The starting design is a 92-residue minibinder that rests its third helix and neighboring loops against a bacterial (2Fe-2S)-binding protein. All structures here are computer models, and every binding outcome is predicted from them rather than measured.

Target: MPLLDVEGFGTIDADDGTRLVNAVRATGADIGHRCGGQAKCTTCRVTFSEGEPGPMTRAEYDKLAQTNALGDYRLACQIRVDRPMTVTPLMLAEEMGWDNPGPEPAADVEPEAQWHEREALASEE

Starting design: NKEKEFMKYFIEKLKELGGKGAKFAKFYELNDNMDGQSFIYTFLFEFKDDEDEELKKHMKWFKENDDNLDMEKEEHFKKFQKLMMLFLEKLQ

Predicted complex (target, then binder):
Amino acid sequence: MPLLDVEGFGTIDADDGTRLVNAVRATGADIGHRCGGQAKCTTCRVTFSEGEPGPMTRAEYDKLAQTNALGDYRLACQIRVDRPMTVTPLMLAEEMGWDNPGPEPAADVEPEAQWHEREALASEE
Amino acid sequence: NKEKEFMKYFIEKLKELGGKGAKFAKFYELNDNMDGQSFIYTFLFEFKDDEDEELKKHMKWFKENDDNLDMEKEEHFKKFQKLMMLFLEKLQ
């Protein structure tokens, strides 16, 4: 069971393959997921200090590229916990003044649970 | 591009409203990585349960079409603009 450390909220043992946004929520953090985990809102922004995976889903890559955010942060709704990870959520509902962090994300990554090397994603643009 | 130009216009109108509008505008300006789709999901879906039938109709359209949304298509861009302007009315 990979260990997930969420800065400001503590650590948990996450089941291998758990959706990162849901593992972060399990620590009690009110990380944003305003689109319900569809890579449309970017409120599930995290930075990694340990364990950042290289590959991305098409949805994550495209959204970060369209908004000129590649390299700035990752979308927790598009990542599975498959190794020890340390993350910092960048948008929390209370700090943002939202009534809630958003609709609950599904257990599995959506819209497409397939990861590709970033070079391959870039060349298909 | 025309989406970016429209968003600049929209944000200026939000600032003029004050209150919630000014808070939304401030957040948008502090986040260089935000586009109109992100803005709708982040802030404007909080109004989706409003009883305003015109707003509900446009929110429904957006939800049904956001996977295929193309701001280069005139019809899509006009629907997006209309939705955003309806939200401005609700904030007054």

The binder's third helix lies along target Arg34, Cys35, Lys40 and Cys41, while its second helix reaches target Met91 and Met96. Each variant is compared with the parent, the best design so far. Replacements are always in the binder.

## Variant 1

Q: Binder Tyr41 packs against target Cys35, Lys40 and Cys41, and binder Asp67 pairs with that lysine. Do Tyr41 to Gln and Asp67 to Gln strengthen, weaken or preserve predicted binding?

A: They weaken it, by this estimate. No reliable pose emerges, so losing the ring or the charge are only possible explanations.

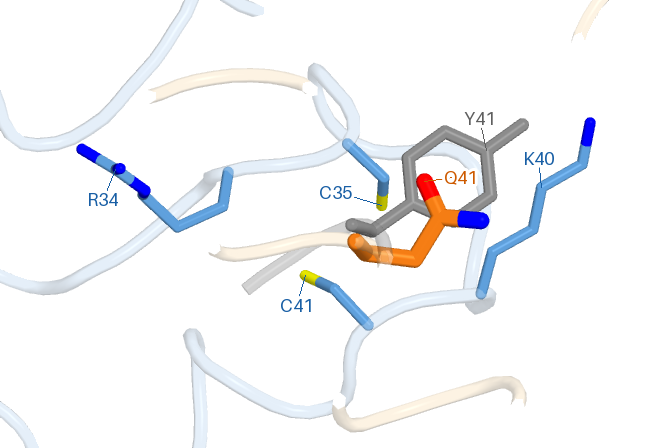
Tyr41 to Gln near target Cys35, Lys40 and Cys41, with the old side chain gray, the new orange and the target blue. These views use one predicted model apiece and draw its polar contacts as dashes; the text counts only contacts that most of the models share.

## Variant 2

Q: Binder Ser38 hydrogen-bonds to target Lys40 and Lys63, while binder Thr42 and Glu46 engage target Arg34. Could Ser38 to Asp, Thr42 to Gln and Glu46 to Trp cost some grip?

A: Yes, the predicted grip loosens greatly, and placement becomes uncertain. The larger side chains may crowd the interface.

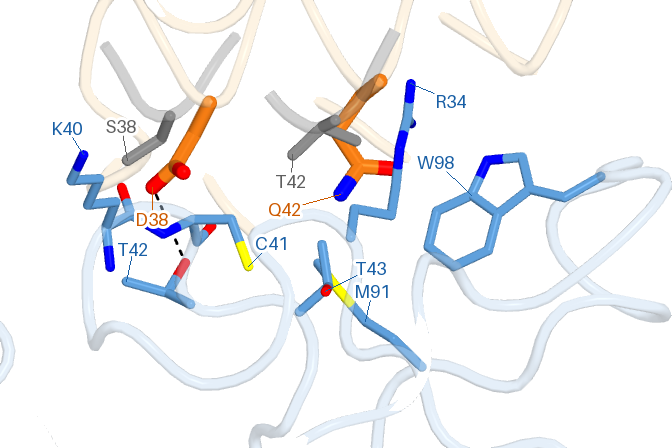
Thr42 to Gln and Ser38 to Asp near target Arg34, Cys41 and Trp98.

## Variant 3

Q: Binder Phe27 touches target Met91 and Met96, binder Phe45 has no steady partner, and binder Asp66 pairs with target Lys40. Would Phe27 to Met, Phe45 to Pro and Asp66 to Glu mature affinity?

A: Yes, predicted affinity improves, and this becomes the parent. Met27 keeps both methionine contacts and adds target Trp98, perhaps through its flexibility. Pro45 grazes target Arg34 and Glu66 keeps the salt bridge, though binder Asn33 loses contacts. No replacement can be credited alone.

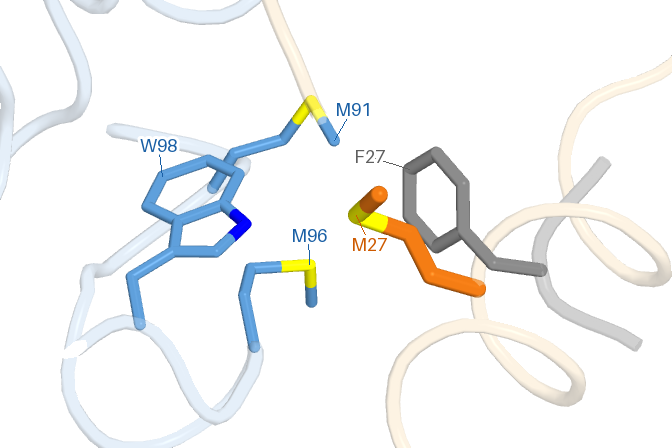
Phe27 to Met beside target Met91, Met96 and Trp98.

## Variant 4

Q: Binder Thr42 contacts target Arg34, Thr43 and Trp98, while binder Glu46 now lacks a steady partner. How do Thr42 to Glu and Glu46 to Tyr affect binding?

A: They weaken it sharply, by this estimate, leaving no dependable pose. Position 42 may lack room for a long side chain.

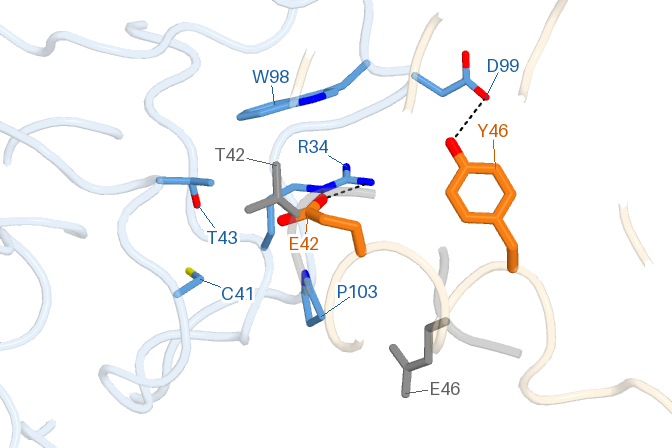
Thr42 to Glu and Glu46 to Tyr near target Arg34 and Trp98.

## Variant 5

Q: Binder Phe24 lies against target Trp98, while binder Tyr41 and Glu66 both meet target Lys40. Could Phe24 to Val, Tyr41 to His and Glu66 to Tyr cost some grip?

A: Yes, the modeled grip loosens badly. The pose is unresolved, but reduced packing and the missing acid are plausible causes.

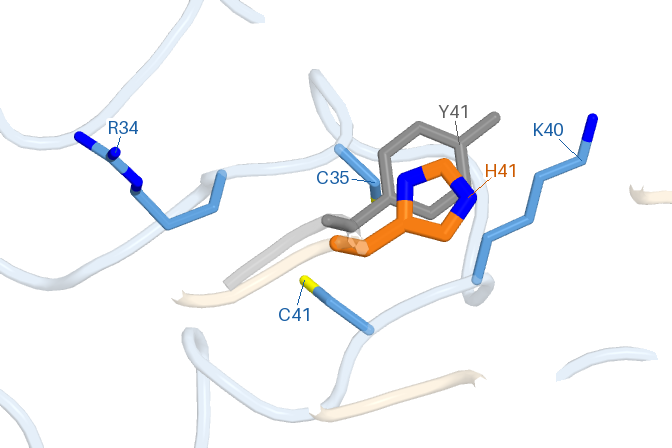
Tyr41 to His near target Cys35, Lys40 and Cys41.

## Variant 6

Q: Binder Gln37 touches target Lys40 and Lys63, binder Glu46 is unpaired, and binder Glu66 pairs with Lys40. Would Gln37 to Ala, Glu46 to Gln and Glu66 to Arg mature affinity?

A: No, predicted affinity erodes severely, without a trustworthy pose. Arginine could repel the lysine that glutamate attracts.

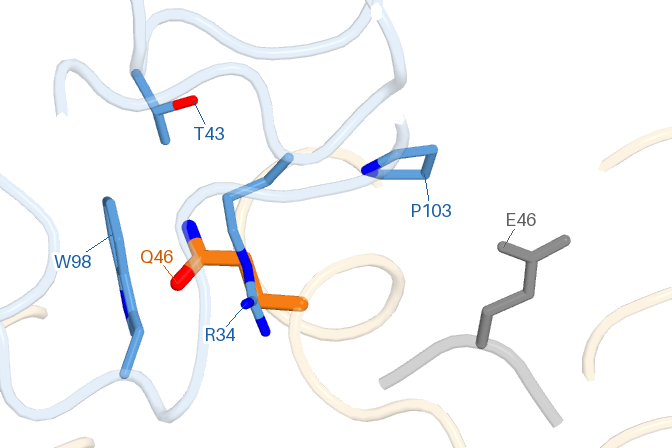
Glu46 to Gln, overlaid on the parent's pose, near target Arg34 and Trp98.

## Variant 7

Q: Binder Tyr41 covers target Cys35 and Lys40, binder Phe43 brushes target Arg34, and binder Glu46 remains unpaired. What do Tyr41 to Phe, Phe43 to Gln and Glu46 to Trp do to binding?

A: They weaken it greatly, by this estimate. The model cannot place the binder firmly, so contacts offer no explanation.

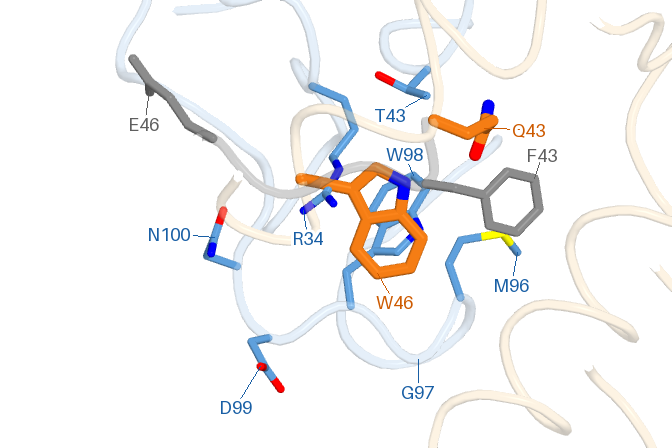
Glu46 to Trp and Phe43 to Gln, overlaid on the parent's pose, near target Arg34 and Trp98.

## Variant 8

Q: Binder Glu5 has no steady target contact, while binder Gln37 packs against target Lys40 and hydrogen-bonds to target Lys63. Could Glu5 to Asp and Gln37 to Ile cost some grip?

A: No, the predicted grip tightens greatly, making this the parent. Asp5 stays unengaged and Ile37 only skims the lysines. However, binder Met34 gains target Met91, and binder Ser38 packs against target Cys41 and bonds to its backbone. The pair may help indirectly by reseating the helix.

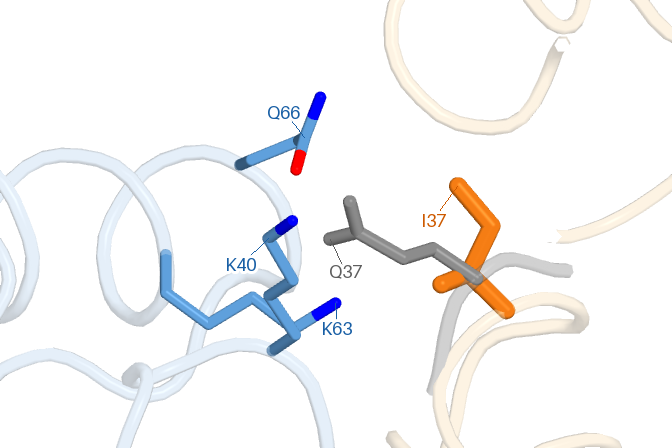
Gln37 to Ile near target Lys40, Lys63 and Gln66.

## Variant 9

Q: Binder Tyr41 meets target Cys35, Lys40 and Cys41, and binder Glu46 again pairs with target Arg34. Would Tyr41 to Lys and Glu46 to Lys mature affinity?

A: No, computed affinity falls steeply, and the pose is doubtful. Both lysines probably face unfavorable positive charge.

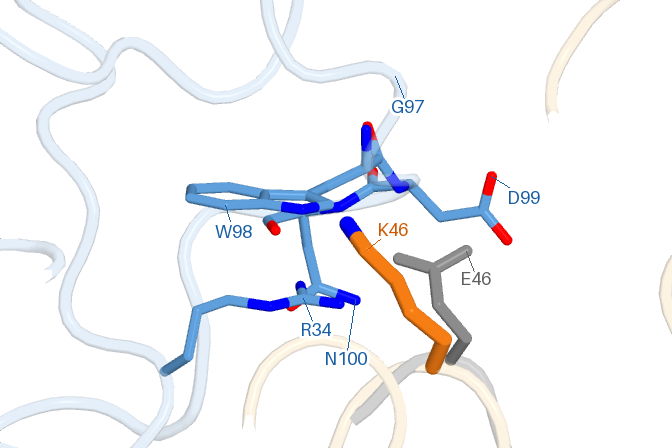
Glu46 to Lys, overlaid on the parent's pose, near target Arg34 and Asp99.

## Variant 10

Q: Binder Asn33, Met34 and Glu46 contact target Ala69, Met91 and Arg34, respectively. How do Asn33 to Leu, Met34 to Asp and Glu46 to Asn affect binding?

A: They weaken it greatly, by this estimate. Leu33 grazes target Thr42 and Arg45, Asp34 disengages, and Asn46 just reaches target Pro103. Losing both nonpolar packing and a salt bridge likely hurts.

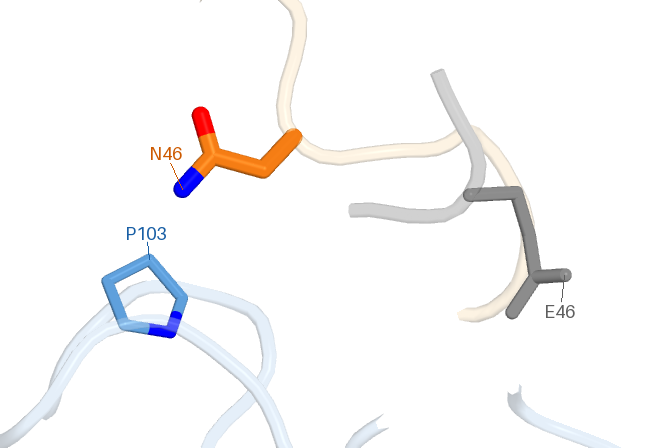
Glu46 to Asn near target Pro103, with the parent overlaid on the new pose.

## Variant 11

Q: Binder Asn31, Phe43 and Glu66 touch target Met91, Arg34 (lightly) and Lys40, respectively. Could Asn31 to Gln, Phe43 to Trp and Glu66 to Trp cost some grip?

A: Yes, the predicted grip loosens considerably. Gln31 adds target Arg45 and Met96, and Trp43 meets target Trp98. These gains apparently cannot offset losing the Lys40 salt bridge and several second-helix contacts.

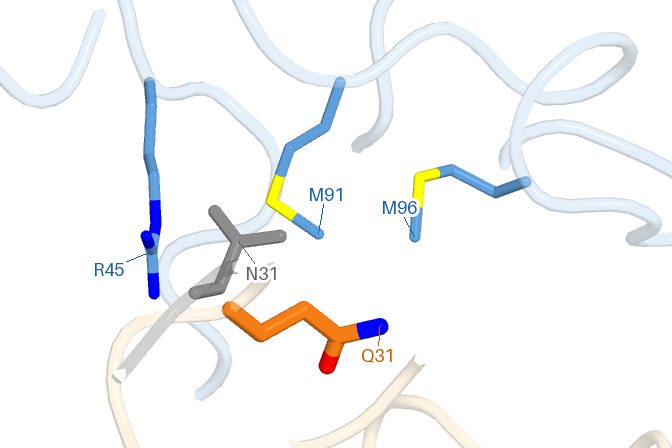
Asn31 to Gln beside target Arg45, Met91 and Met96.

## Variant 12

Q: Binder Lys20 and Glu66 pair with target Asp99 and Lys40, and binder Asn31 touches target Met91. Would Lys20 to Tyr, Asn31 to Asp and Glu66 to Tyr mature affinity?

A: No, predicted affinity erodes sharply. The pose shifts and Asp31 pairs with target Arg45, but neutral tyrosines cannot sustain the original salt bridges, which probably matters more.

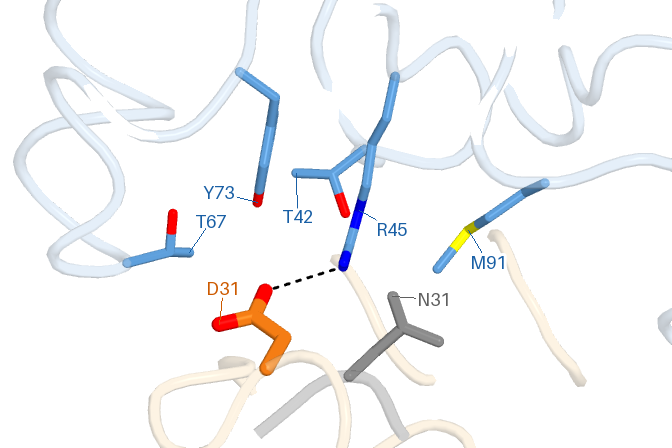
Asn31 to Asp near target Arg45 and Met91.

## Variant 13

Q: Binder Met34 touches target Met91, binder Pro45 nestles against target Arg34, Gly102 and Pro103, and binder Glu66 pairs with target Lys40. What do Met34 to His, Pro45 to Glu and Glu66 to Asn do to binding?

A: They weaken it greatly, by this estimate. Glu45 hydrogen-bonds to target Asn100, but His34 leaves Met91 and Asn66 scarcely reaches Lys40, likely the costlier changes.

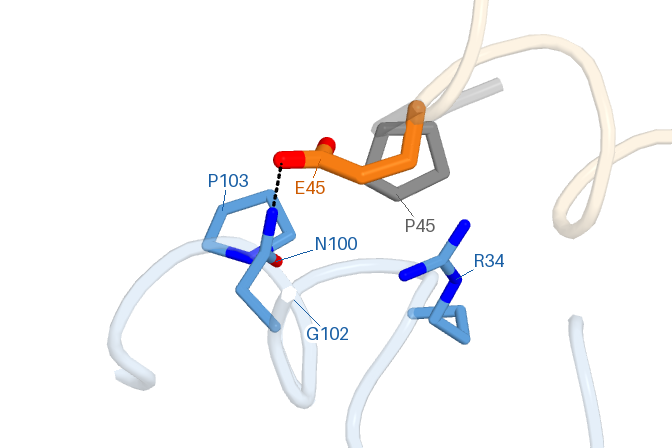
Pro45 to Glu near target Arg34, Asn100 and Pro103.

## Variant 14

Q: Binder Met27 spans target Met91, Met96 and Trp98, binder Leu30 has no steady partner, and binder Pro45 meets target Arg34, Gly102 and Pro103. Could Met27 to Ile, Leu30 to Ile and Pro45 to Asp cost some grip?

A: Yes, the modeled grip loosens. Ile30 gains Met96, but Ile27 loses Met91, and Asp45 trades its packing for a hydrogen bond to target Asn100. That bond seems poor compensation.

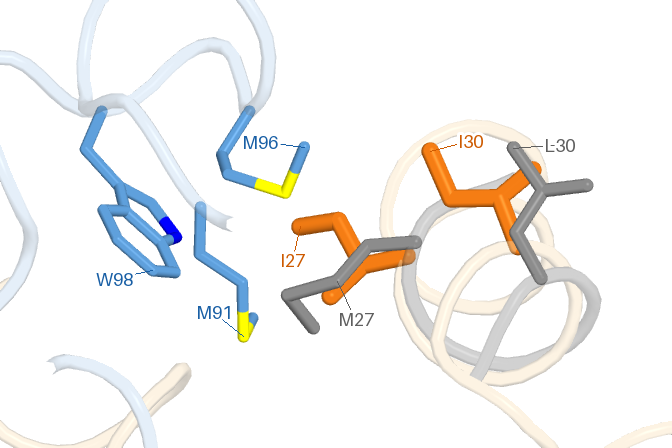
Met27 to Ile and Leu30 to Ile near target Met91, Met96 and Trp98.

## Variant 15

Q: Binder Phe24 touches target Trp98, binder Ser38 bonds to target Cys41 and Lys63, and binder Glu66 pairs with target Lys40. Would Phe24 to Val, Ser38 to Val and Glu66 to Asn mature affinity?

A: No, predicted affinity drops steeply. Val24 loses contact, while Val38 and Asn66 touch only lightly. The missing ring, hydroxyl and charge could each contribute.

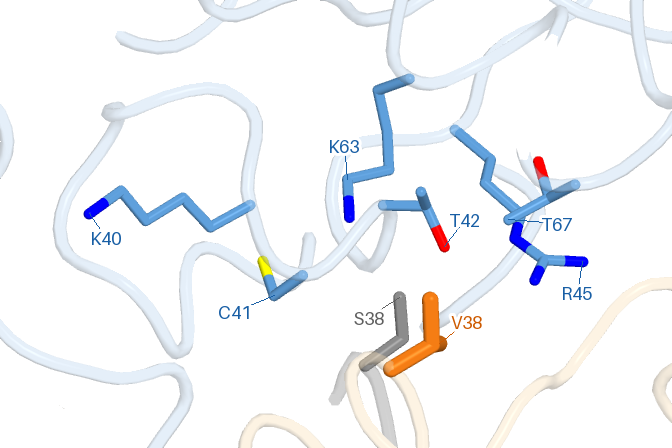
Ser38 to Val near target Lys40, Cys41 and Lys63.

## Variant 16

Q: Binder Asp32 has no steady partner, while binder Glu46 pairs with target Arg34 and contacts target Trp98 and Asp99. How do Asp32 to Pro and Glu46 to Asp affect binding?

A: They roughly preserve it, by this estimate, and the parent stays. Pro32 remains unengaged. Asp46 keeps the salt bridge and the bond to Asp99's backbone, suggesting that charge matters more than length here.

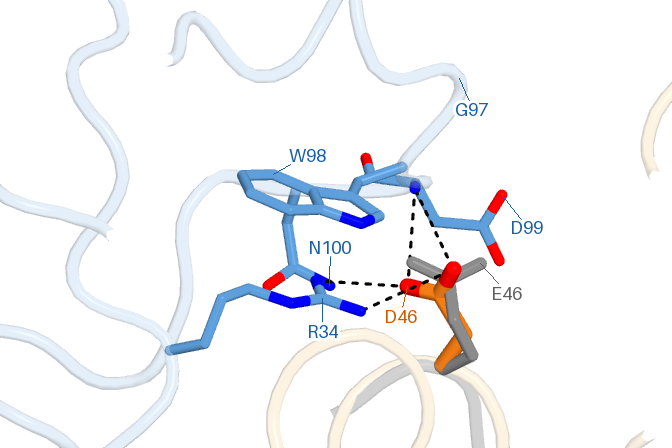
Glu46 to Asp beside target Arg34, Trp98 and Asp99.

## Variant 17

Q: Binder Tyr41 and Glu66 meet target Lys40, and binder Thr42 contacts target Arg34 and Trp98. Could Tyr41 to Arg, Thr42 to Ile and Glu66 to Leu cost some grip?

A: Yes, the predicted grip loosens severely, with no convincing pose. Adding positive charge and removing an acid near Lys40 may be responsible.

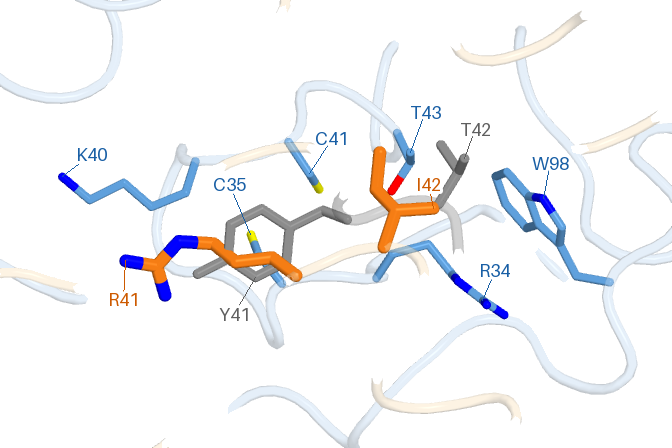
Tyr41 to Arg and Thr42 to Ile near target Arg34, Lys40 and Trp98.

## Variant 18

Q: Binder Asp35 pairs with target Lys63, binder Tyr41 covers target Cys35, Lys40 and Cys41, and binder Pro45 meets target Arg34, Gly102 and Pro103. Would Asp35 to Gln, Tyr41 to Pro and Pro45 to Val mature affinity?

A: No, computed affinity erodes greatly, and placement is uncertain. Proline at 41 may distort the helix while removing the aromatic packing.

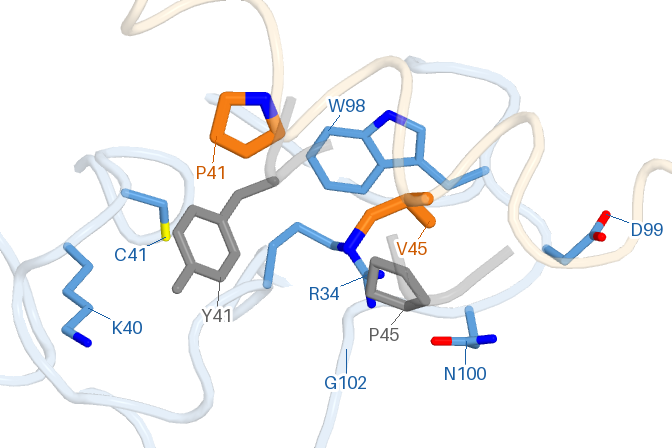
Tyr41 to Pro and Pro45 to Val near target Arg34, Lys40 and Cys41.

## What the predictions favor

The best design is variant 8, predicted to bind far better than the start, with a confidently modeled interface. It carries Glu5 to Asp, Phe27 to Met, Gln37 to Ile, Phe45 to Pro and Asp66 to Glu.

Final design: NKEKDFMKYFIEKLKELGGKGAKFAKMYELNDNMDGISFIYTFLPEFKDDEDEELKKHMKWFKENEDNLDMEKEEHFKKFQKLMMLFLEKLQ

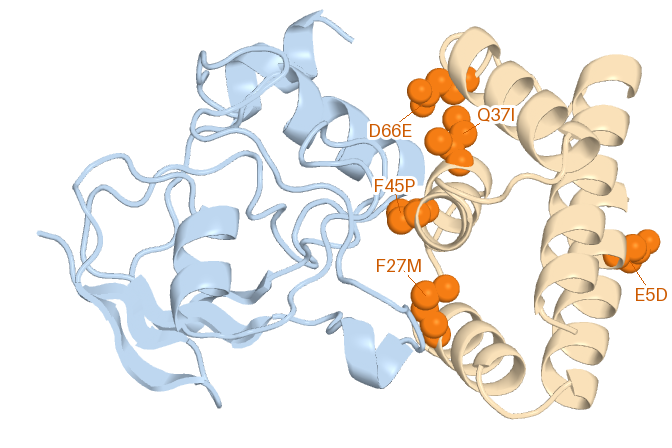
The final complex, target pale blue and binder pale orange, with side chains that differ from the start as orange spheres.

Because replacements always come in groups, individual preferences remain inferences. The predictions favor acids at binder positions 35, 46 and 66, facing target Lys63, Arg34 and Lys40, with binder Lys20 opposite target Asp99. Along the third helix, they favor Ile37, a small hydroxyl at 38, tyrosine at 41 over the target's cysteines, compact Thr42 and Pro45. Binder Phe24, Met27 and Met34 supply nonpolar packing against target Met91, Met96 and Trp98.

They argue against replacing Tyr41, enlarging positions 38 or 42, removing the negative charge at 46 or 66, and trading nonpolar packing for an isolated polar contact.